User: Which surface of PurS, a subunit of phosphoribosylformylglycinamidine synthase, does this nanobody cover?

Target: MATSVQISRETSGAGAKTRPGTLVGVSRVVVDVVLKPEISDPQGQAVLGALGRLGHDSIRSVRQGKHFVLEVDGTPDEAELKQIAETLLANPVIEDVELHLTTD

Starting binder: QVQLQESGGGLVQAGGSLRLSCAASGSNLSISNVGWYRQAPGKEREFVAAIDEDDQPYYADSVKGRFTISRDNAKNTVYLQMNSLKPEDTAVYYCAVNQRFVPGLVYWGQGTQVTVSS

Here is the predicted structure of the unmutated complex.
């Protein structure tokens, strides 16, 4: 398979408080997008080279990713979000996606 | 409908070179993410190389420095130049295309056999 999407669910406990920055009636969904681990990361290599030139020699590797925060009215549609992540937020040929949903 | 045609496979001696082609109909490869995957007998399909819509190339660590991916927009074709071939490169090579704005689809070619003899 060229692409996989992992879904991570976080359950709010009974009586859980609204987190700071969260609007009432709006769900927050986080999408992390990273290169597949077997793929050489050219942007990470460029950053690593720069770190070496600046004297930060203890850093052995750098890998770069994308982090999206979506604010969604009402209850998130899991299938729609998976489709958005796979087709609009990620390049499925080279990237993996992790979707973080909060369930109440 | 997207159709992909791989070509350029064959039998080659270790240390030799081959160039694979992926030609498309029904998709404009100049604005697509295009990759090559390979599958050897008894193994899972593994990533080889890709070129994104901004022409940024990506390589698996195992082929970096030996393989080069490129795009010819005039011919709507993506190439994989494979140099310094090893017997471990023996596999069926598949072209994969992600058609932007078509949800959930990666299109696959039928594959072309590459055999590297020692």
């Amino acid at each position: 398979m060229a692409t996989s999407v992992q879904i991570s669910r976080e359950t709010s406990g009974a009586g859980a408080k609204t987190r700071p920055g969260t609007l009432v009636g709006v769900s927050r969904v986080v999408v992390d997008v990273v290169l597949k681990p077997e793929i050489s990361d050219p942007q990470g290599q460029a950053v690593l080279g720069a770190l070496g030139r600046l004297g930060h020699d203890s850093i052995r590797s750098v890998r770069q990713g994308k982090h999206f925060v979506l604010e969604v009215d009402g209850t998130p549609d899991e299938a729609e979000l998976k489709q958005i992540a796979e087709t609009l937020l990620a390049n499925p040929v080279i990237e993996d996606v992790e979707l973080h949903l909060t369930t109440d | 409908q997207v159709q992909l045609q791989e070509s350029g496979g064959g039998l080659v001696q270790a240390g030799g070179s081959l160039r694979l082609s992926c030609a498309a109909s029904g998709s404009n490869l100049s604005i697509s993410n295009v990759g090559w995957y390979r599958q050897a007998p008894g193994k899972e399909r593994e990533f080889v190389a890709a070129i994104d819509e901004d022409d940024q190339p990506y390589y698996a660590d195992s082929v970096k420095g030996r393989f080069t991916i490129s795009r010819d927009n005039a011919k709507n074709t993506v190439y994989l130049q494979m140099n310094s071939l090893k017997p471990e490169d023996t596999a069926v090579y598949y072209c994969a295309v992600n058609q932007r704005f078509v949800p959930g689809l990666v299109y696959w070619g039928q594959g072309t056999q590459v055999t590297v003899s020692s």

Expert: It covers a largely nonpolar patch built mainly from two target loops, around Ile39 to Pro42 and Asn91 to Ile94. The binder meets it with all three CDR loops and with framework residues Tyr37 and Phe47, numbered sequentially along the chain. All structures and outcomes here are computed predictions, not measurements.

User: The first round pairs V34E with Y59F. Binder Val34 grazes target Val93, and Tyr59 shares a backbone hydrogen bond with target Ser40. How does the variant fare?

Expert: It is predicted to fare far worse than the start, with no reliable binding pose. Phenylalanine could keep a backbone bond, so the new charge or the lost hydroxyl may be responsible.

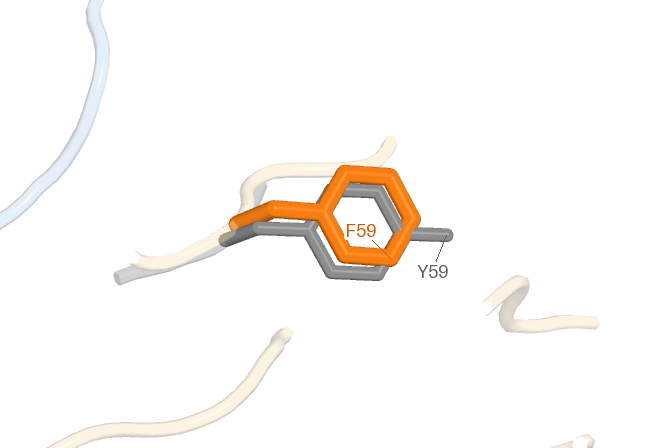
Y59F, with no target residue near enough to draw; close-ups show old side chains gray, new ones orange and target residues blue. Only one of the repeated predictions is pictured each time, with dashes for its possible hydrogen bonds; the text counts only contacts that most of the models share.

User: How does it bind with V34I and V102Q? These valines lightly touch target Val93 and Thr87, respectively.

Expert: It is predicted to bind more weakly than the start. Both light contacts persist, so they do not explain the decline.

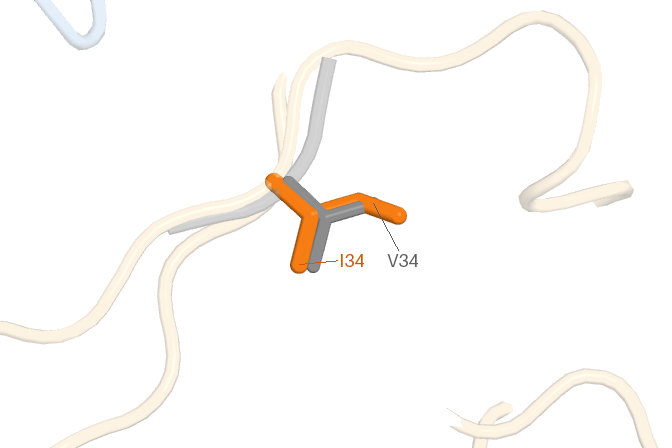
V34I, with no target residue near enough to draw.

User: What is expected of Y58K with V102F? Binder Tyr58 rests against target Leu35, Ile39, Pro42 and Ile94, while Val102 grazes target Thr87.

Expert: Binding is predicted to be greatly impaired, and no dependable pose emerges. Charged, flexible lysine probably substitutes poorly for a broad ring on that nonpolar patch, though V102F may contribute.

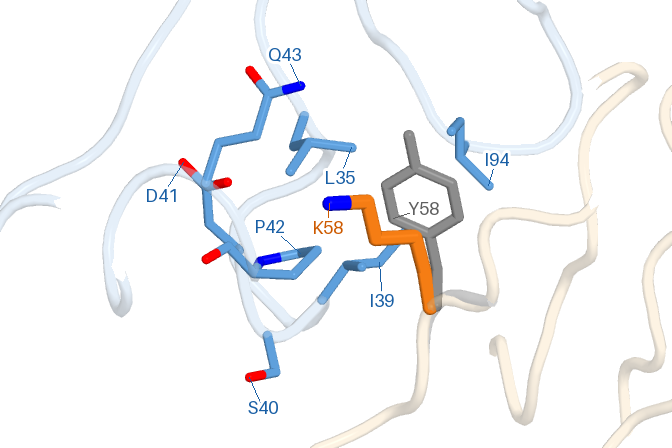
Y58K overlaid on the earlier pose, near target Leu35, Ile39, Pro42 and Ile94.

User: In CDR3, Pro103 lies against target Gln83, and Val106 against target Pro92. What affinity change is expected from P103D with V106L?

Expert: A predicted increase, making this the best design so far, and both replacements carry forward. Asp103 brushes target Thr87, and Leu106 reaches target Met1. Leucine's longer nonpolar reach may help, but its effect cannot be separated from the aspartate's.

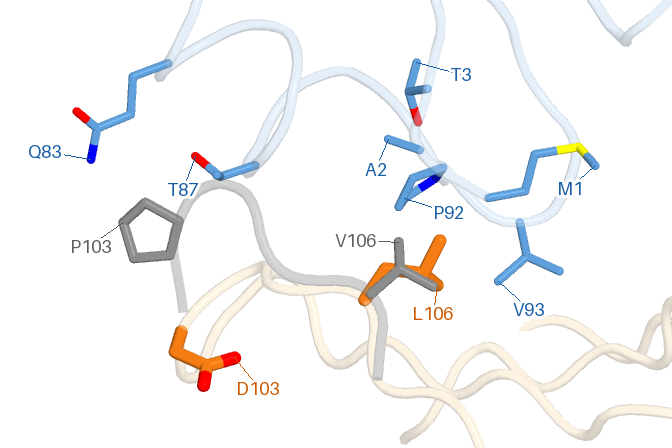
V106L and P103D, with target Met1, Gln83, Thr87 and Pro92.

User: How would you categorise V34L with Y58L? Val34 skims target Val93, and Tyr58 covers the patch around target Ile39.

Expert: Strongly affinity-reducing in the prediction, compared with the best design so far. No convincing pose forms. Both leucines are nonpolar, which suggests that shape matters as well as greasiness.

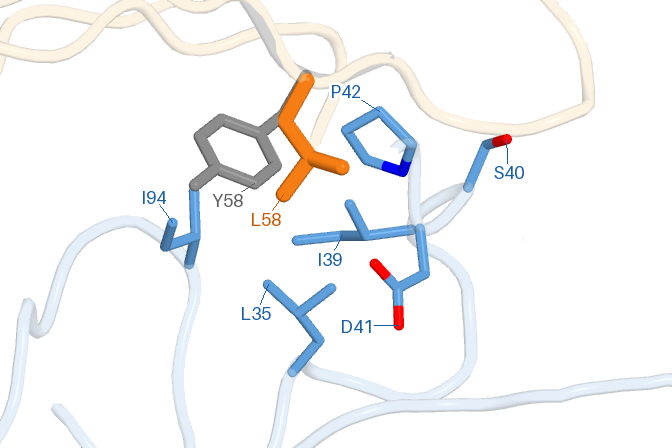
Y58L overlaid on the earlier pose, near target Leu35, Ile39, Pro42 and Ile94.

User: Would G35S with Y59N loosen, preserve or tighten the hold? Binder Gly35 just reaches target Val93, and Tyr59 bonds to the backbone of target Ser40.

Expert: The modelled hold loosens greatly, leaving no trustworthy pose. Serine may crowd a tight space, or losing the tyrosine may unsettle CDR2.

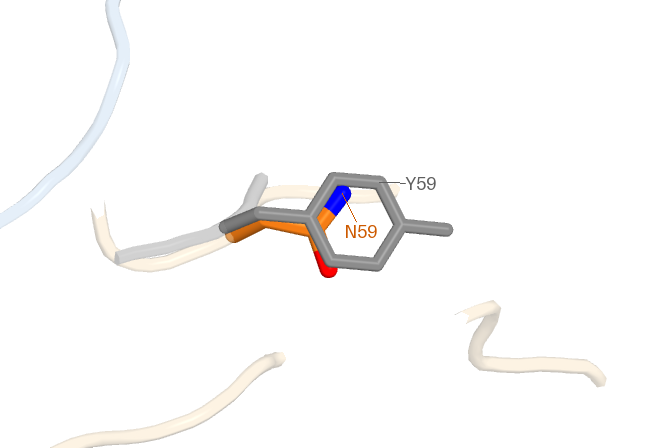
Y59N, with no target residue near enough to draw.

User: How does Y58R with N98M fare? Tyr58 covers the target's nonpolar patch, and Asn98 sits against target Pro92.

Expert: Far worse, by prediction, with no reliable placement. Arginine has a flat end, but its charge probably suits that patch poorly. The methionine's share is unknown.

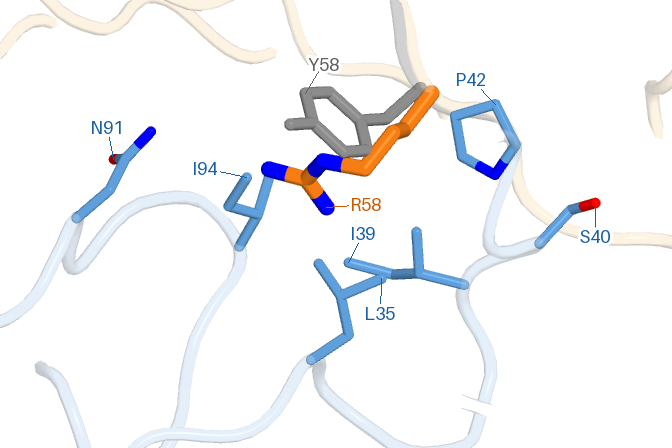
Y58R overlaid on the earlier pose, near target Ile39, Pro42, Asn91 and Ile94.

User: How does it bind with P57L and N98H? Pro57 in CDR2 grazes target Pro42, and Asn98 in CDR3 contacts target Pro92.

Expert: It is predicted to bind more tightly, so both replacements join the best design so far. Leu57 and His98 keep those contacts, while binder Arg100 gains a hydrogen bond to the backbone of target Ala90. CDR3 may be better seated, though either replacement could be responsible.

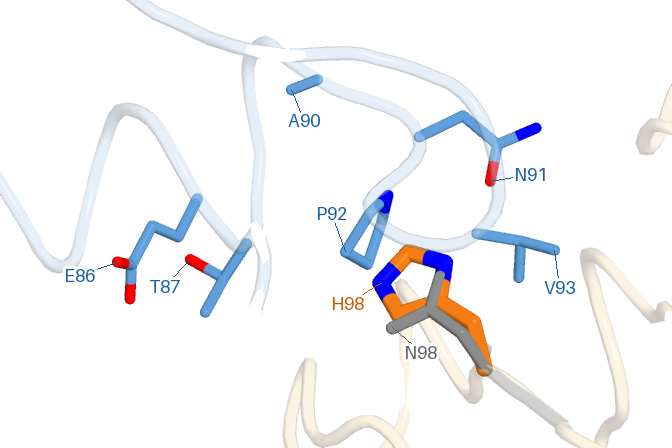
N98H, with target Thr87, Ala90, Asn91 and Pro92.

User: What is expected of Y58R with L106F? Tyr58 lies on the patch around target Ile39, and Leu106 now rests on target Pro92.

Expert: Greatly impaired binding is predicted, without a dependable pose. Arginine at binder position 58 has now fared badly with different partners, which points toward it without clearing phenylalanine.

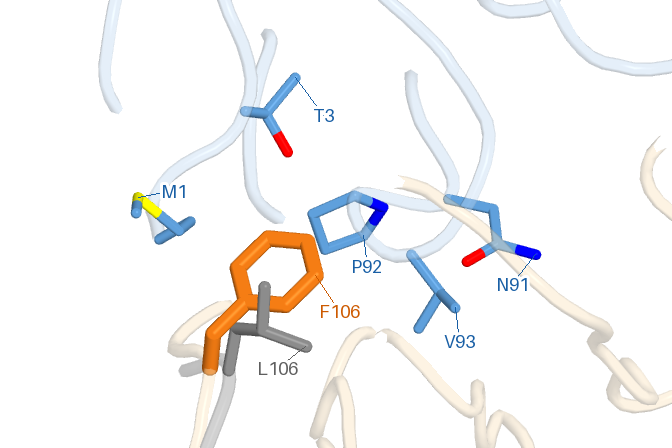
L106F overlaid on the earlier pose, near target Met1, Pro92 and Val93.

User: What affinity change is expected from A50P with Y59G? In CDR2, Ala50 skims target Val93 and Ile94, and Tyr59 now only brushes target Ser40.

Expert: A large predicted decrease, with no convincing pose. Proline restricts the backbone and glycine frees it, so either could distort the binder's contact face.

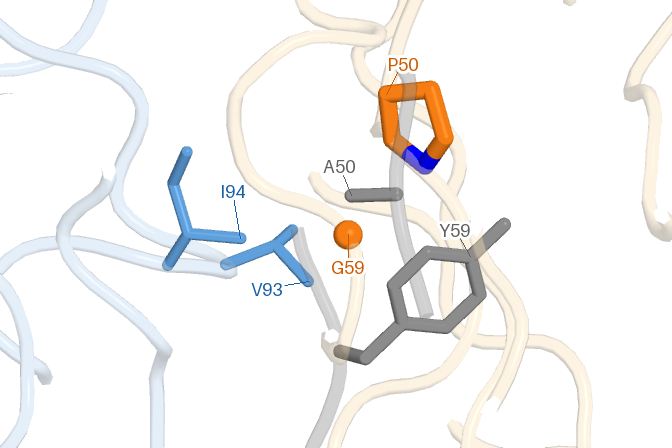
A50P and Y59G, with target Val93 and Ile94.

User: How would you categorise N33W with Q56M? Asn33 in CDR1 lies against target Asn91 and hydrogen-bonds to it, while Gln56 contacts target Pro42.

Expert: Strongly affinity-reducing, as modelled. Trp33 touches target Asn91, Val93 and Ile94 without that hydrogen bond, and Met56 touches target Pro42 and Gln43. The pose shifts, and binder Arg100 gains contacts including a salt bridge to target Glu95. However, binder Tyr58 leaves target Ile39 and Ile94, and binder Lys64 loses its bond to target Ser40. The bulky tryptophan may push the binder off contacts worth more than the new ones.

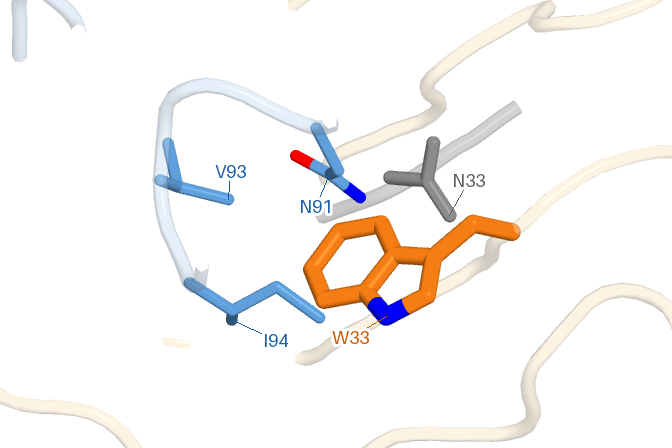
N33W, with target Asn91, Val93 and Ile94.

User: Would N33Y with A50P loosen, preserve or tighten the hold? Asn33 bonds to target Asn91, and Ala50 grazes target Val93 and Ile94.

Expert: The hold is expected to loosen greatly, and no reliable pose remains. A large ring may again fit poorly where asparagine sits, but A50P also appears in an earlier poor variant.

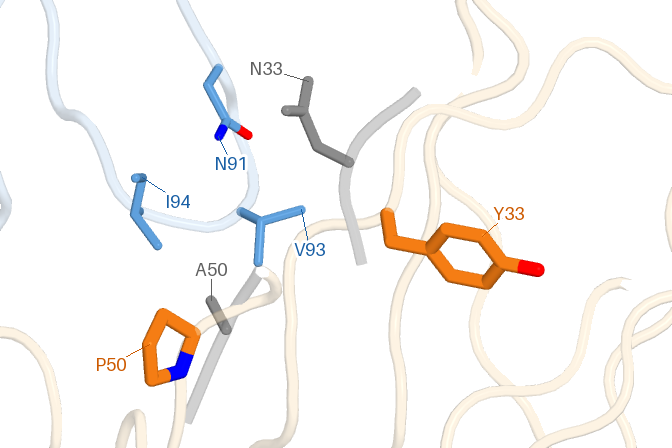
N33Y and A50P overlaid on the earlier pose, near target Asn91, Val93 and Ile94.

User: How does Y58S with H98Y fare? Tyr58 spans the target's nonpolar patch, and His98 rests on target Pro92.

Expert: It is predicted to fare far worse, with no trustworthy placement. Serine is probably too small and polar to cover the patch, although the new tyrosine may also cost something.

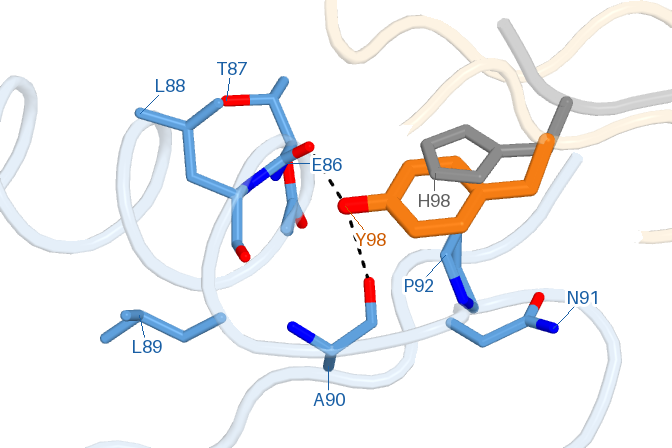
H98Y, with target Thr87, Asn91 and Pro92.

User: How does it bind with V34T and Y58L? Val34 brushes target Val93, and Tyr58 contacts target Ile39 and its neighbours.

Expert: Far more weakly, by prediction, and without a dependable pose. Leucine again seems a poor stand-in for the ring, though both rounds containing it also change binder Val34.

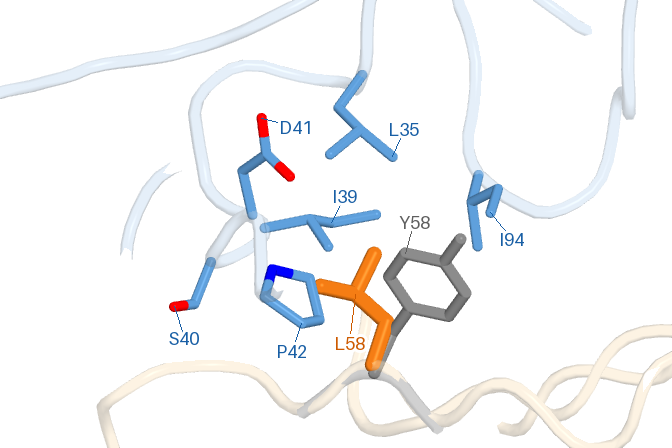
Y58L overlaid on the earlier pose, near target Leu35, Ile39, Pro42 and Ile94.

User: What is expected of D103E with L106R? Asp103 grazes target Thr87, and Leu106 lies against target Pro92.

Expert: Binding is predicted to be greatly impaired. Glu103 makes no lasting contact, Arg106 touches target Met1 and Pro92, and binder Arg100 loses its bond to target Ala90. A charge beside those nonpolar residues, or a disturbed CDR3, could explain it.

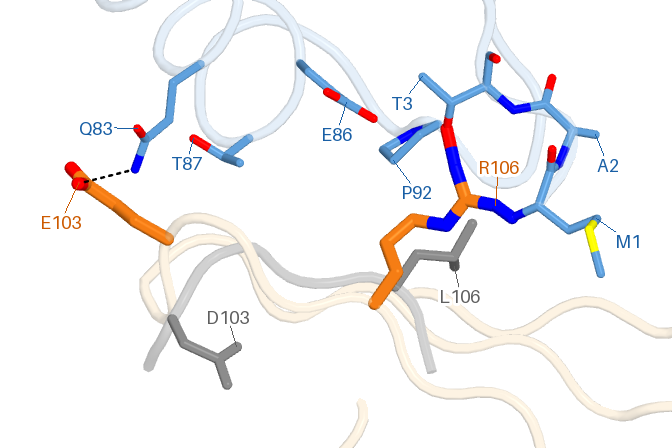
L106R and D103E, with target Met1, Thr87 and Pro92.

User: What affinity change is expected from Q56I with Q99N? Gln56 rests on target Pro42, while Gln99 in CDR3 has no consistent target contact.

Expert: A predicted increase, and both replacements enter the best design so far. Ile56 contacts target Pro42 and Gln43, Asn99 still has no consistent partner, and binder Lys64 loses its bond to target Ser40. A branched nonpolar side chain plausibly suits the proline ring, though Asn99 could act indirectly.

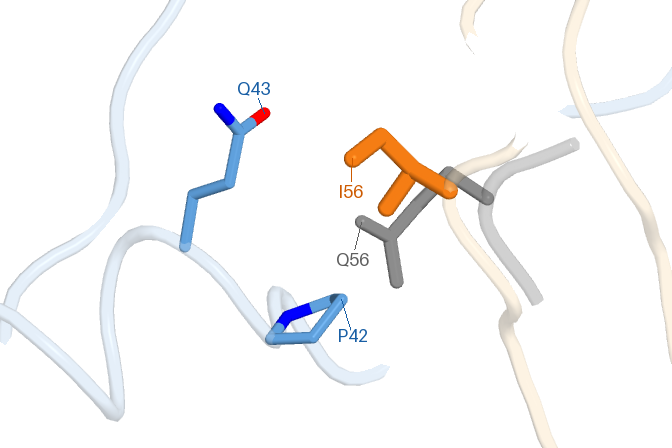
Q56I, with target Pro42 and Gln43.

User: How would you categorise I56Y with H98Y? Ile56 touches target Pro42 and Gln43. His98 rests on target Pro92 and now bonds to the backbone of target Thr87.

Expert: Strongly affinity-reducing in the prediction. Tyr98 keeps the histidine's contacts and adds packing against target Thr87 and Asn91, but Tyr56 loses target Pro42, and binder Leu106 loses a contact with target Val93. The larger rings may disrupt nonpolar packing.

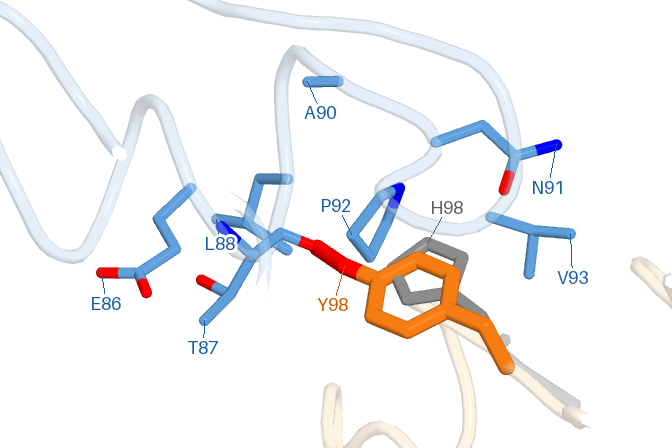
H98Y, with target Thr87, Asn91, Pro92 and Val93.

User: Which design is best overall?

Expert: The one carrying Q56I, P57L, N98H, Q99N, P103D and V106L. It is predicted to be far better than the start, with a confidently modelled interface.

Final binder: QVQLQESGGGLVQAGGSLRLSCAASGSNLSISNVGWYRQAPGKEREFVAAIDEDDILYYADSVKGRFTISRDNAKNTVYLQMNSLKPEDTAVYYCAVHNRFVDGLLYWGQGTQVTVSS

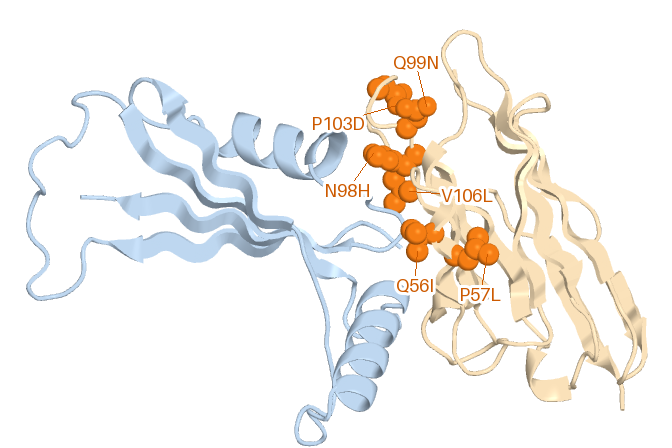
The final complex, with the target pale blue, the binder pale orange and side chains that differ from the start as orange spheres.

User: What does this target want from a binder?

Expert: The predictions favor nonpolar cover. Binder Tyr58 spreads its ring over target Leu35, Ile39, Pro42 and Ile94, flanked by binder Phe47 and the branched Ile56. Binder Leu106 covers target Pro92 and Val93, while framework Arg45 and Trp108 meet target Met1.

They also favor well-placed hydrogen bonds: from the binder's small Asn33 to target Asn91, and from binder Tyr37, His98 and Arg100 to the backbones of target Val93, Thr87 and Leu88, respectively.

Because replacements come in pairs, individual lessons remain inferences. On the binder, the predictions favor keeping Tyr58, along with the lightly contacting Val34, Gly35, Ala50 and Tyr59. They favor avoiding large aromatic rings at 33, tyrosine at 56 or 98, and a positive charge at 106.